# Side-chain swaps in a minibinder against RsbW

The target is the serine-protein kinase RsbW from Bacillota.

Target sequence: MCDPLIQLIVPADQSMMLVIRLATAGALARAQLTVDAIDDLKMAVEEACTLMISQECPPTKLYLEFFRRESAMDIHVHGEPGAVCVCGMDEGELDVVCAILNALSDAAEIDFADGRIRNILLTKDLSR

Starting binder sequence: SPNLSPAEREEQALIVDNNHRRISDFARKFRKELAQLEESKDPKERKELSDMLYFIVGFMRMYADAIEANGGTPEQLPEIIELEAELDAAA

Predicted structure:
Amino acid sequence: MCDPLIQLIVPADQSMMLVIRLATAGALARAQLTVDAIDDLKMAVEEACTLMISQECPPTKLYLEFFRRESAMDIHVHGEPGAVCVCGMDEGELDVVCAILNALSDAAEIDFADGRIRNILLTKDLSR
Amino acid sequence: SPNLSPAEREEQALIVDNNHRRISDFARKFRKELAQLEESKDPKERKELSDMLYFIVGFMRMYADAIEANGGTPEQLPEIIELEAELDAAA
């Protein structure tokens, strides 16, 4: 099991966005990325966290985990399990968000189940 | 609803502030990518940059809509309109 460079656990609400922004900037600054890549990934993480917080049945806490691999950075954004969501995000909305996350990173994967987003994985290829 | 609680009003204000910042971030990225489009002569690169720039405009407009939906004034909307006009001219 690989340990993350940084793990952040915060309440899943809008008031925590400043903490999330600062921690993300710090984690990415140490990853040997270009300024433009750092800006894009920072925006991607903020979009992912905003999506998680804004869901109809949001988690109570967010976990942000930054993993460095030899040629890539992986960022997991996941929530503590909560109540099952009956009326969740529709598939069209999910596709749009996934498109911008992919544009701000090299890959984005969204784990959607039971009417909610459970995990978002962002990947940046460092070999470029 | 005509009577928001103090907590609900505070959350709306946070959403408004967060969306103003999101627009500012995407406008900065837009300007960098637009400069690259204006200097590129490779048709494939120009197409990719143009597609990305139109995506960014779309998201900035969505964030402006979110500001309005949460009781804010989307003060950056004139900037978004100007950036789209610049893209139309450059593309």
């Amino acid at each position: 099991m690989c340990d993350p460079l940084i793990q952040l656990i915060v309440p899943a609400d809008q008031s925590m966005m400043l903490v999330i922004r600062l921690a993300t900037a710090g984690a990415l600054a140490r990853a040997q990325l270009t300024v433009d890549a750092i800006d894009d990934l920072k925006m991607a993480v903020e979009e992912a966290c905003t999506l998680m917080i804004s869901q109809e049945c949001p988690p109570t806490k967010l976990y942000l985990e930054f993993f460095r691999r030899e040629s890539a950075m992986d960022i997991h954004v996941h929530g503590e399990p909560g109540a099952v969501c009956v009326c969740g995000m529709d598939e069209g909305e999910l596709d749009v968000v996934c498109a911008i996350l992919n544009a701000l990173s090299d890959a984005a994967e969204i784990d959607f189940a039971d009417g909610r987003i459970r995990n978002i994985l962002l990947t940046k290829d460092l070999s470029r | 609803s005509p009577n928001l609680s103090p907590a609900e009003r505070e959350e709306q204000a946070l959403i408004v502030d967060n969306n103003h910042r999101r627009i500012s971030d995407f406008a900065r990225k837009f300007r960098k990518e637009l400069a690259q489009l204006e200097e590129s002569k490779d048709p494939k690169e120009r197409k990719e940059l143009s597609d990305m720039l139109y995506f960014i405009v779309g998201f900035m407009r969505m964030y402006a809509d979110a500001i309005e939906a949460n009781g804010g004034t989307p003060e950056q909307l004139p900037e978004i309109i100007e950036l789209e006009a610049e893209l139309d001219a450059a593309a």

All structures and binding outcomes described here are computed predictions, and none comes from an assay.

## Helix 1 and the target's R21, E46 and E47

The first variant is L14E+R22L. In the starting design, which serves as the baseline, binder L14 rests against target S15, while binder R22 forms a salt bridge with target E47 and lies against T50. Applied to this binder, the pair yields a much looser predicted binder of RsbW. The variant cannot be placed reliably on the target, so its contacts are unknown. Leucine cannot pair with a carboxylate as arginine does, which is a plausible cost, although L14E may share the blame.

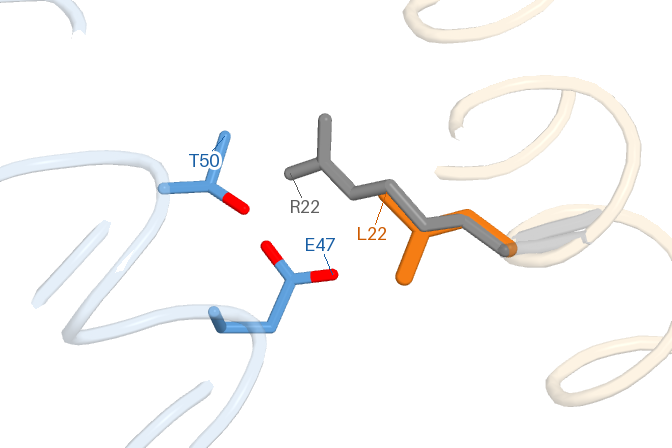
R22L beside target E47 and T50, with the variant laid onto the earlier pose, the old side chain in gray, the new one in orange and target residues in blue. These views use one predicted model apiece and draw its polar contacts as dashes; some don't hold up in repeat predictions, and the text doesn't count them.

L14Q+R21N+R22Q replaces the same residues and also binder R21, which bridges to target E46 but lies against the target's own, like-charged R21. When modeled, these swaps appear to impair binding severely. Again no trustworthy pose emerges. Neutral amides would relieve the repulsion but surrender the salt bridges to E46 and E47, perhaps a poor trade.

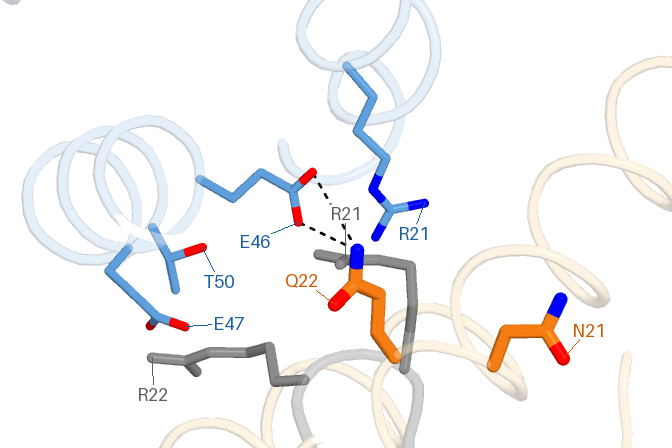
R22Q and R21N with target R21, E46, E47 and T50.

R21H+R22W+K29D alters both arginines along with binder K29, which pairs with target D40 and touches M43 and L104. Predicted binding after these swaps is greatly reduced. The binder adopts a different pose, with W22 against target A25, L28, A29 and I38, D29 touching target L18 and pairing with target R21, and H21 lacking a consistent partner. Removing so much positive charge opposite acidic residues may undo the original placement. The starting design remains the baseline.

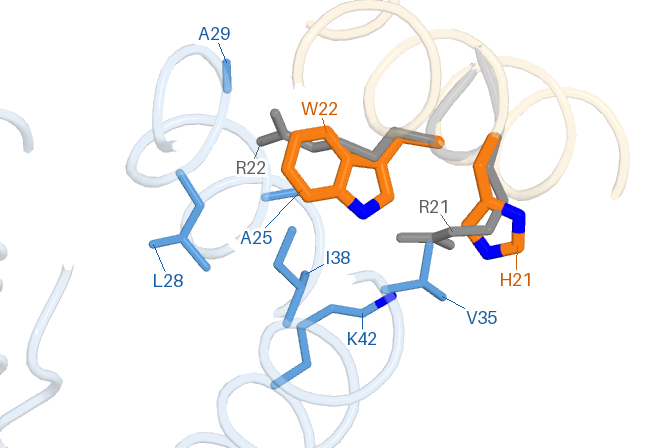
R22W and R21H with target A25, L28, A29, V35, I38 and K42, the old binder laid onto the new pose.

## Both helices and the target's A99 to L104

R21H+F55K removes the binder arginine that faces target R21 and E46, together with F55 on helix 2, which lies against target A99. Under these swaps, the predicted affinity moves upward. H21 hydrogen-bonds to both target R21 and E46, whereas K55 finds no lasting contact. Binder F59 moves from target V96 to A99, M62 reaches V96, and N18 exchanges Q14 and M17 for a hydrogen bond to T50. A largely neutral histidine may keep a polar link without the repulsion between arginines, though its contribution cannot be separated from that of K55. Both swaps enter the baseline.

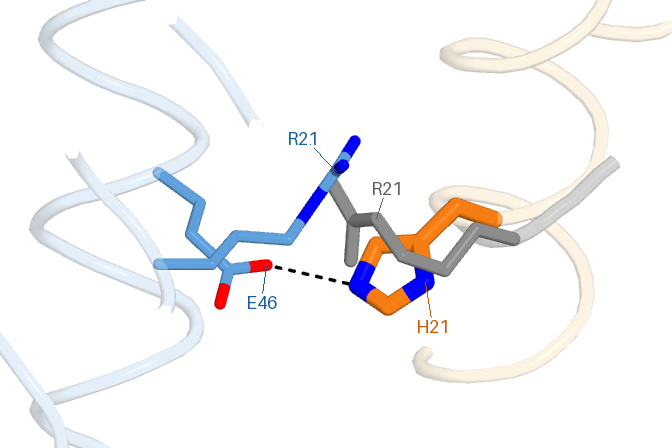
R21H with target R21 and E46.

K29G strips away the binder side chain that bridges to target D40 and touches M43 and L104. In silico, the variant's affinity improves over the baseline. G29 only grazes target I100, A103 and L104, but the pose shifts: binder D17 now pairs with target R21, R22 gains a salt bridge to E93, and D25 settles against E46. Binder I15 loses its contact with Q14, and N18 its hydrogen bonds to target R21 and T50. The likely explanation is that the absence of a side chain lets helix 1 seat differently, which outweighs the lost salt bridge. K29G is carried forward.

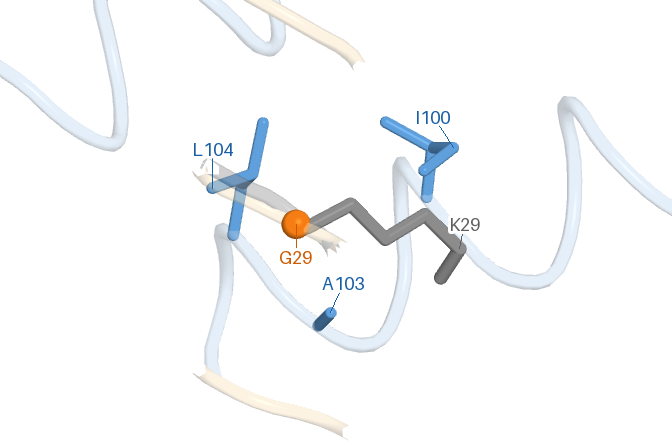
K29G with target I100, A103 and L104, the old binder laid onto the new pose.

In the new baseline, binder N18 touches target Q14, F26 sits against E47, V96 and I100, and I56 meets I100. Introduced here, N18G+F26Y+I56M is predicted to be a large setback for binding. Y26 and M56 keep the same partners, G18 hardly reaches Q14, and binder L14 and D25 lose touch with Q14 and E46, respectively. These modest changes do not explain so large a fall. A hydroxyl near a nonpolar patch and a second helix-weakening glycine are both possible causes.

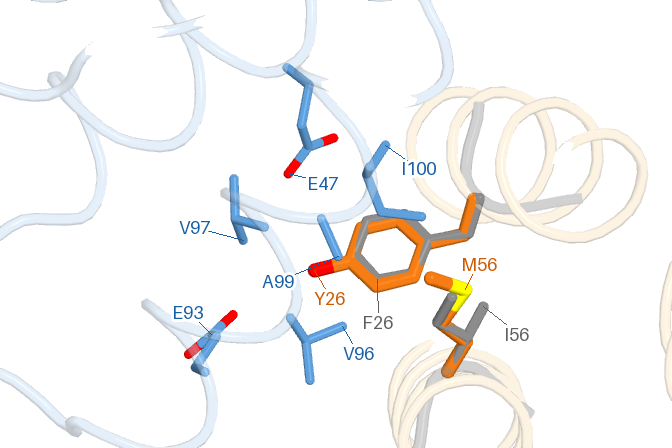
F26Y and I56M with target E47, E93, V96, V97, A99 and I100.

## The region around the target's E47

R22E reverses the charge of a binder residue that bridges to target E47 and E93 and rests on T50. This swap yields a far looser binder in the prediction. E22 hydrogen-bonds to T50 but sits close to the like-charged E47, and binder D25 and Y63 lose their contacts with E46 and E93, respectively. Because the swap is made alone, it is good evidence that this acidic site disfavors a negative charge.

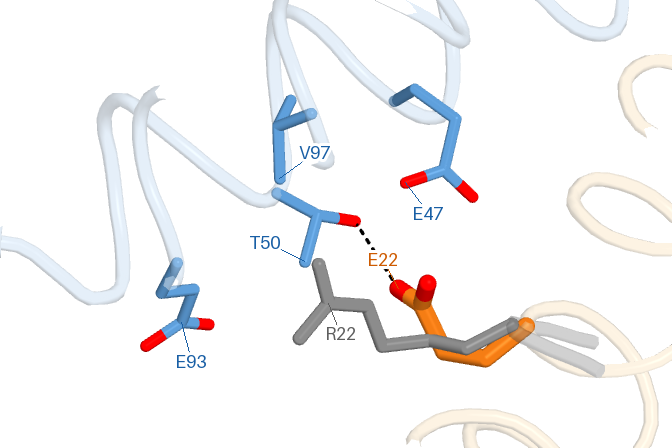
R22E with target E47, T50, E93 and V97.

R22H replaces the same arginine, and its salt bridges, with a shorter aromatic side chain. The modeled swap appears to leave binding essentially unaffected. H22 lies against target E47 and hydrogen-bonds to it, while binder Y63 loses its bond to E93. A full positive charge thus seems dispensable in this pose, provided that the side chain still engages E47 favorably. The baseline keeps R22.

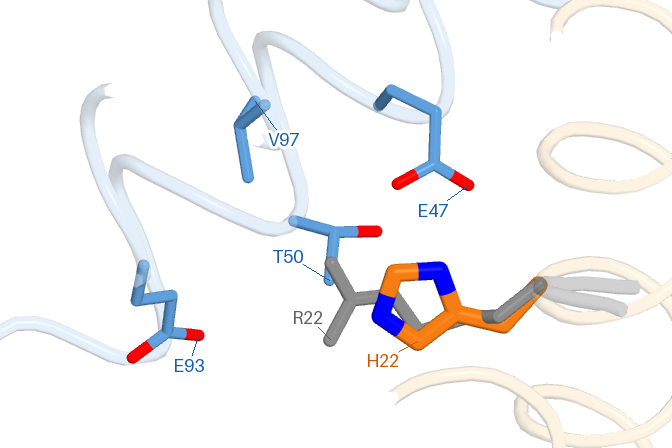
R22H with target E47, T50, E93 and V97.

R22H+D25E+E33P repeats that swap and adds two others. Binder D25 lies against target M43 and the like-charged E46 and E47, and binder E33 touches A103. Binding after the combination is, tentatively, much reduced. H22 still bonds to E47, E25 remains beside the same acids, and P33 scarcely meets A103. Binder R28 and K32 lose polar links to target D36 and D40, respectively. Since R22H alone is neutral, suspicion falls on the longer acid and on proline, which tends to disrupt helices.

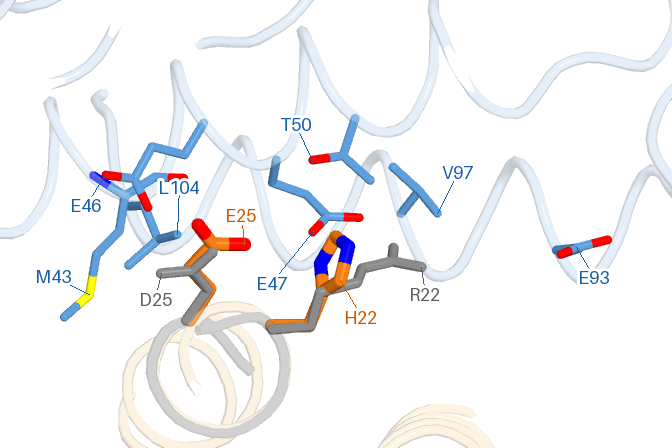
D25E and R22H with target M43, E46, E47, T50, E93, V97 and L104.

D25E alone lengthens the binder's acidic side chain next to target M43, E46 and E47. Under this swap, the computed affinity moves sharply downward. E25 no longer rests against E46, although its charge stays near both glutamates, and binder L14 loses Q14. The extra methylene may make the repulsion harder to accommodate. This swap could account for the preceding result without any contribution from the proline.

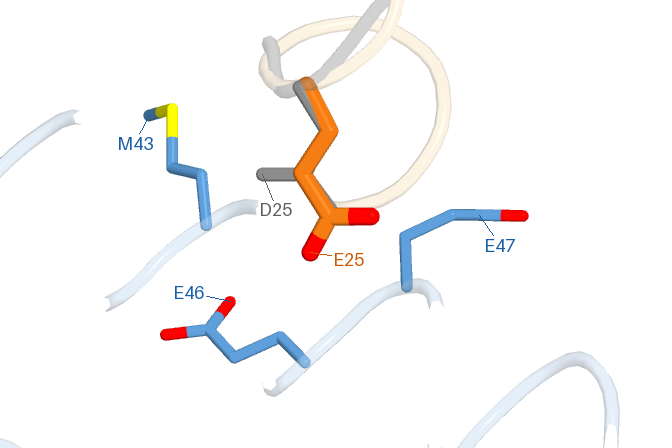
D25E with target M43, E46 and E47.

L14F+K32R changes both ends of the binding face of helix 1, where L14 touches target Q14 and S15, and K32 pairs with D40 and touches A103. In silico, affinity declines steeply relative to the baseline. F14 makes only a glancing contact with target P58, and R32 lies against L104 without the salt bridge. Binder D17 and H21 both lose target R21, and D25 loses E46, although F26 gains V97. The larger side chains may disturb the seating of the whole helix, but neither is tested alone.

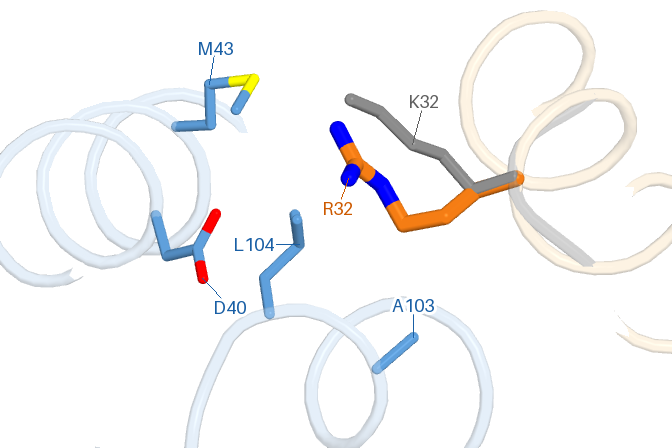
K32R with target D40, M43, A103 and L104, the old binder laid onto the new pose.

D25R+R28V+E33L replaces three charged binder residues. D25 faces target E46 and E47, R28 bridges to D36 and D40 while touching M43 and L104, and E33 meets A103. Together, the swaps are a predicted improvement for binding. R25 forms salt bridges with E46 and E47, hydrogen-bonds to T50 and stays against M43, at the price of lying near target R21. V28 retains M43 and L104 without the polar links, and L33 retains A103. Turning repulsion into attraction at position 25 is the likeliest reason and agrees with D25E, although nonpolar residues at 28 and 33 also suit their neighbors and may contribute. All three swaps join the baseline.

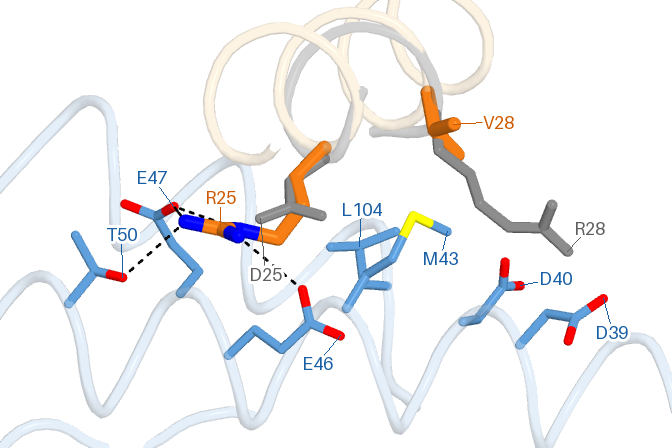
D25R and R28V with target D39, D40, M43, E46, E47, T50 and L104.

## The target's Q14 and its hydrophobic surface

N18T+M52I+A64S involves binder N18, now hydrogen-bonded to the backbone and side chain of target Q14 and touching M17; M52, which covers target D95, V96 and A99; and A64, which has no regular partner. The swaps yield a binder predicted to be equivalent to the baseline. T18 touches Q14 without the hydrogen bonds, I52 keeps V96 and A99, and S64 remains unengaged. New contacts elsewhere, including binder L33 with A99 and Y63 with E93, may offset the losses. The baseline is unchanged.

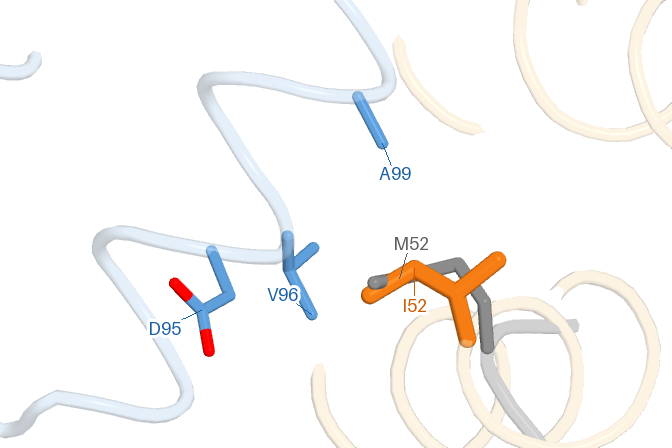
M52I with target D95, V96 and A99.

L14V+V28S shrinks binder L14, which rests on target S15, and makes a polar residue of V28, which touches M43 and L104. As modeled, the pair appears to make little difference to binding. V14 meets Q14 instead, S28 keeps M43, and binder K32 takes up contact with L104. Neither position seems to depend on its exact side chain, and the swaps are not retained.

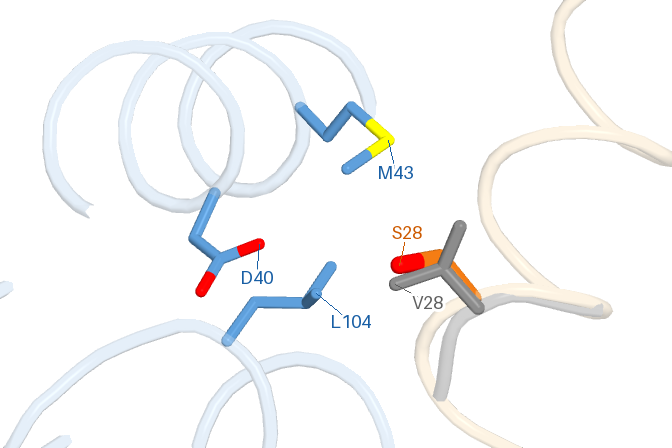
V28S with target D40, M43 and L104.

I15T+Y63Q changes binder residues that only brush target Q14 and E93, respectively. Binding after these swaps is, tentatively, unchanged. T15 and binder E11 gain hydrogen bonds to Q14, while Q63 has no stable contact. Such peripheral bonds probably add little because they compete with water. The baseline again stands.

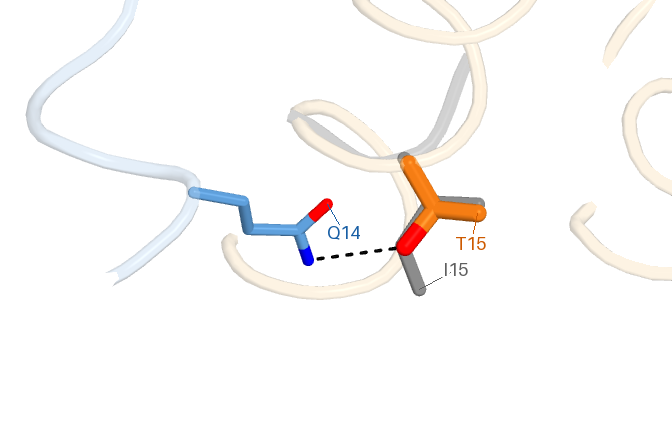
I15T with target Q14.

H21W+F26I enlarges binder H21, which lies against target R21, and shrinks F26, which spans target E47, V96 and I100. Under this pair, the predicted affinity moves far downward. W21 still touches target R21, but I26 reaches only I100. Binder I56 gains V96, while N18 loses M17 and its bond to the Q14 backbone. Isoleucine may underfill the space held by phenylalanine, or tryptophan may crowd the helix, and the variant cannot distinguish these causes.

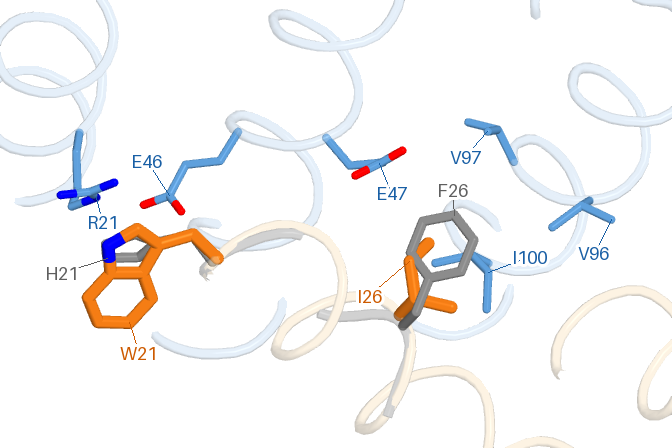
F26I and H21W with target R21, E46, E47, V96, V97 and I100.

## What RsbW wants from a binder

The best design overall carries R21H+D25R+R28V+K29G+E33L+F55K. It is predicted to bind far better than the starting design, and its interface is modeled with confidence.

Final binder sequence: SPNLSPAEREEQALIVDNNHHRISRFAVGFRKLLAQLEESKDPKERKELSDMLYKIVGFMRMYADAIEANGGTPEQLPEIIELEAELDAAA

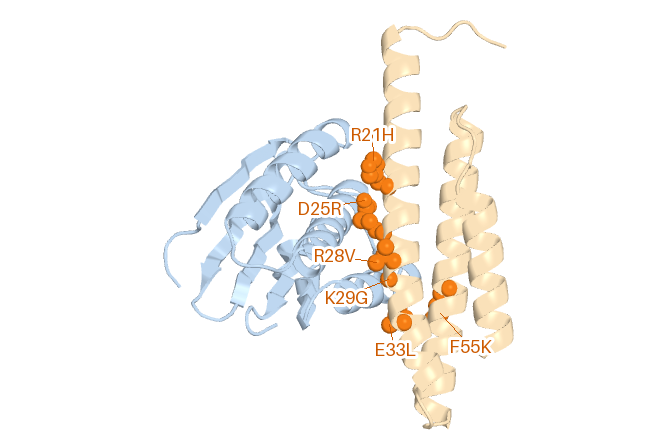
The final complex, with the target in pale blue, the binder in pale orange and the side chains that differ from the start as orange spheres.

The predictions favor positive or hydrogen-bond-donating side chains opposite the target's E46, E47 and E93. Binder position 22 accepts arginine or, in the one background tested, histidine, and position 25 does best as arginine among the residues tried. Beside target R21, the favored design has histidine at position 21, and it keeps K32 as a partner for target D40.

The nonpolar part of the interface is carried by binder F26, M52, I56 and F59 against target V96, A99 and I100, with V28 and L33 covering M43, L104 and A103. Glycine at position 29 is favored over lysine, apparently because it permits a better seating of helix 1. Positions 14, 15, 18, 28, 52, 63 and 64 tolerate the small or moderate changes tested in the neutral variants.

The clearest thing to avoid is glutamate at position 22 or 25, where each swap alone sharply weakens predicted binding. Replacing F26, placing a bulky aromatic at 14 or 21, and putting leucine, glutamine or tryptophan at 22 also accompany large predicted losses, although only in combination with other swaps.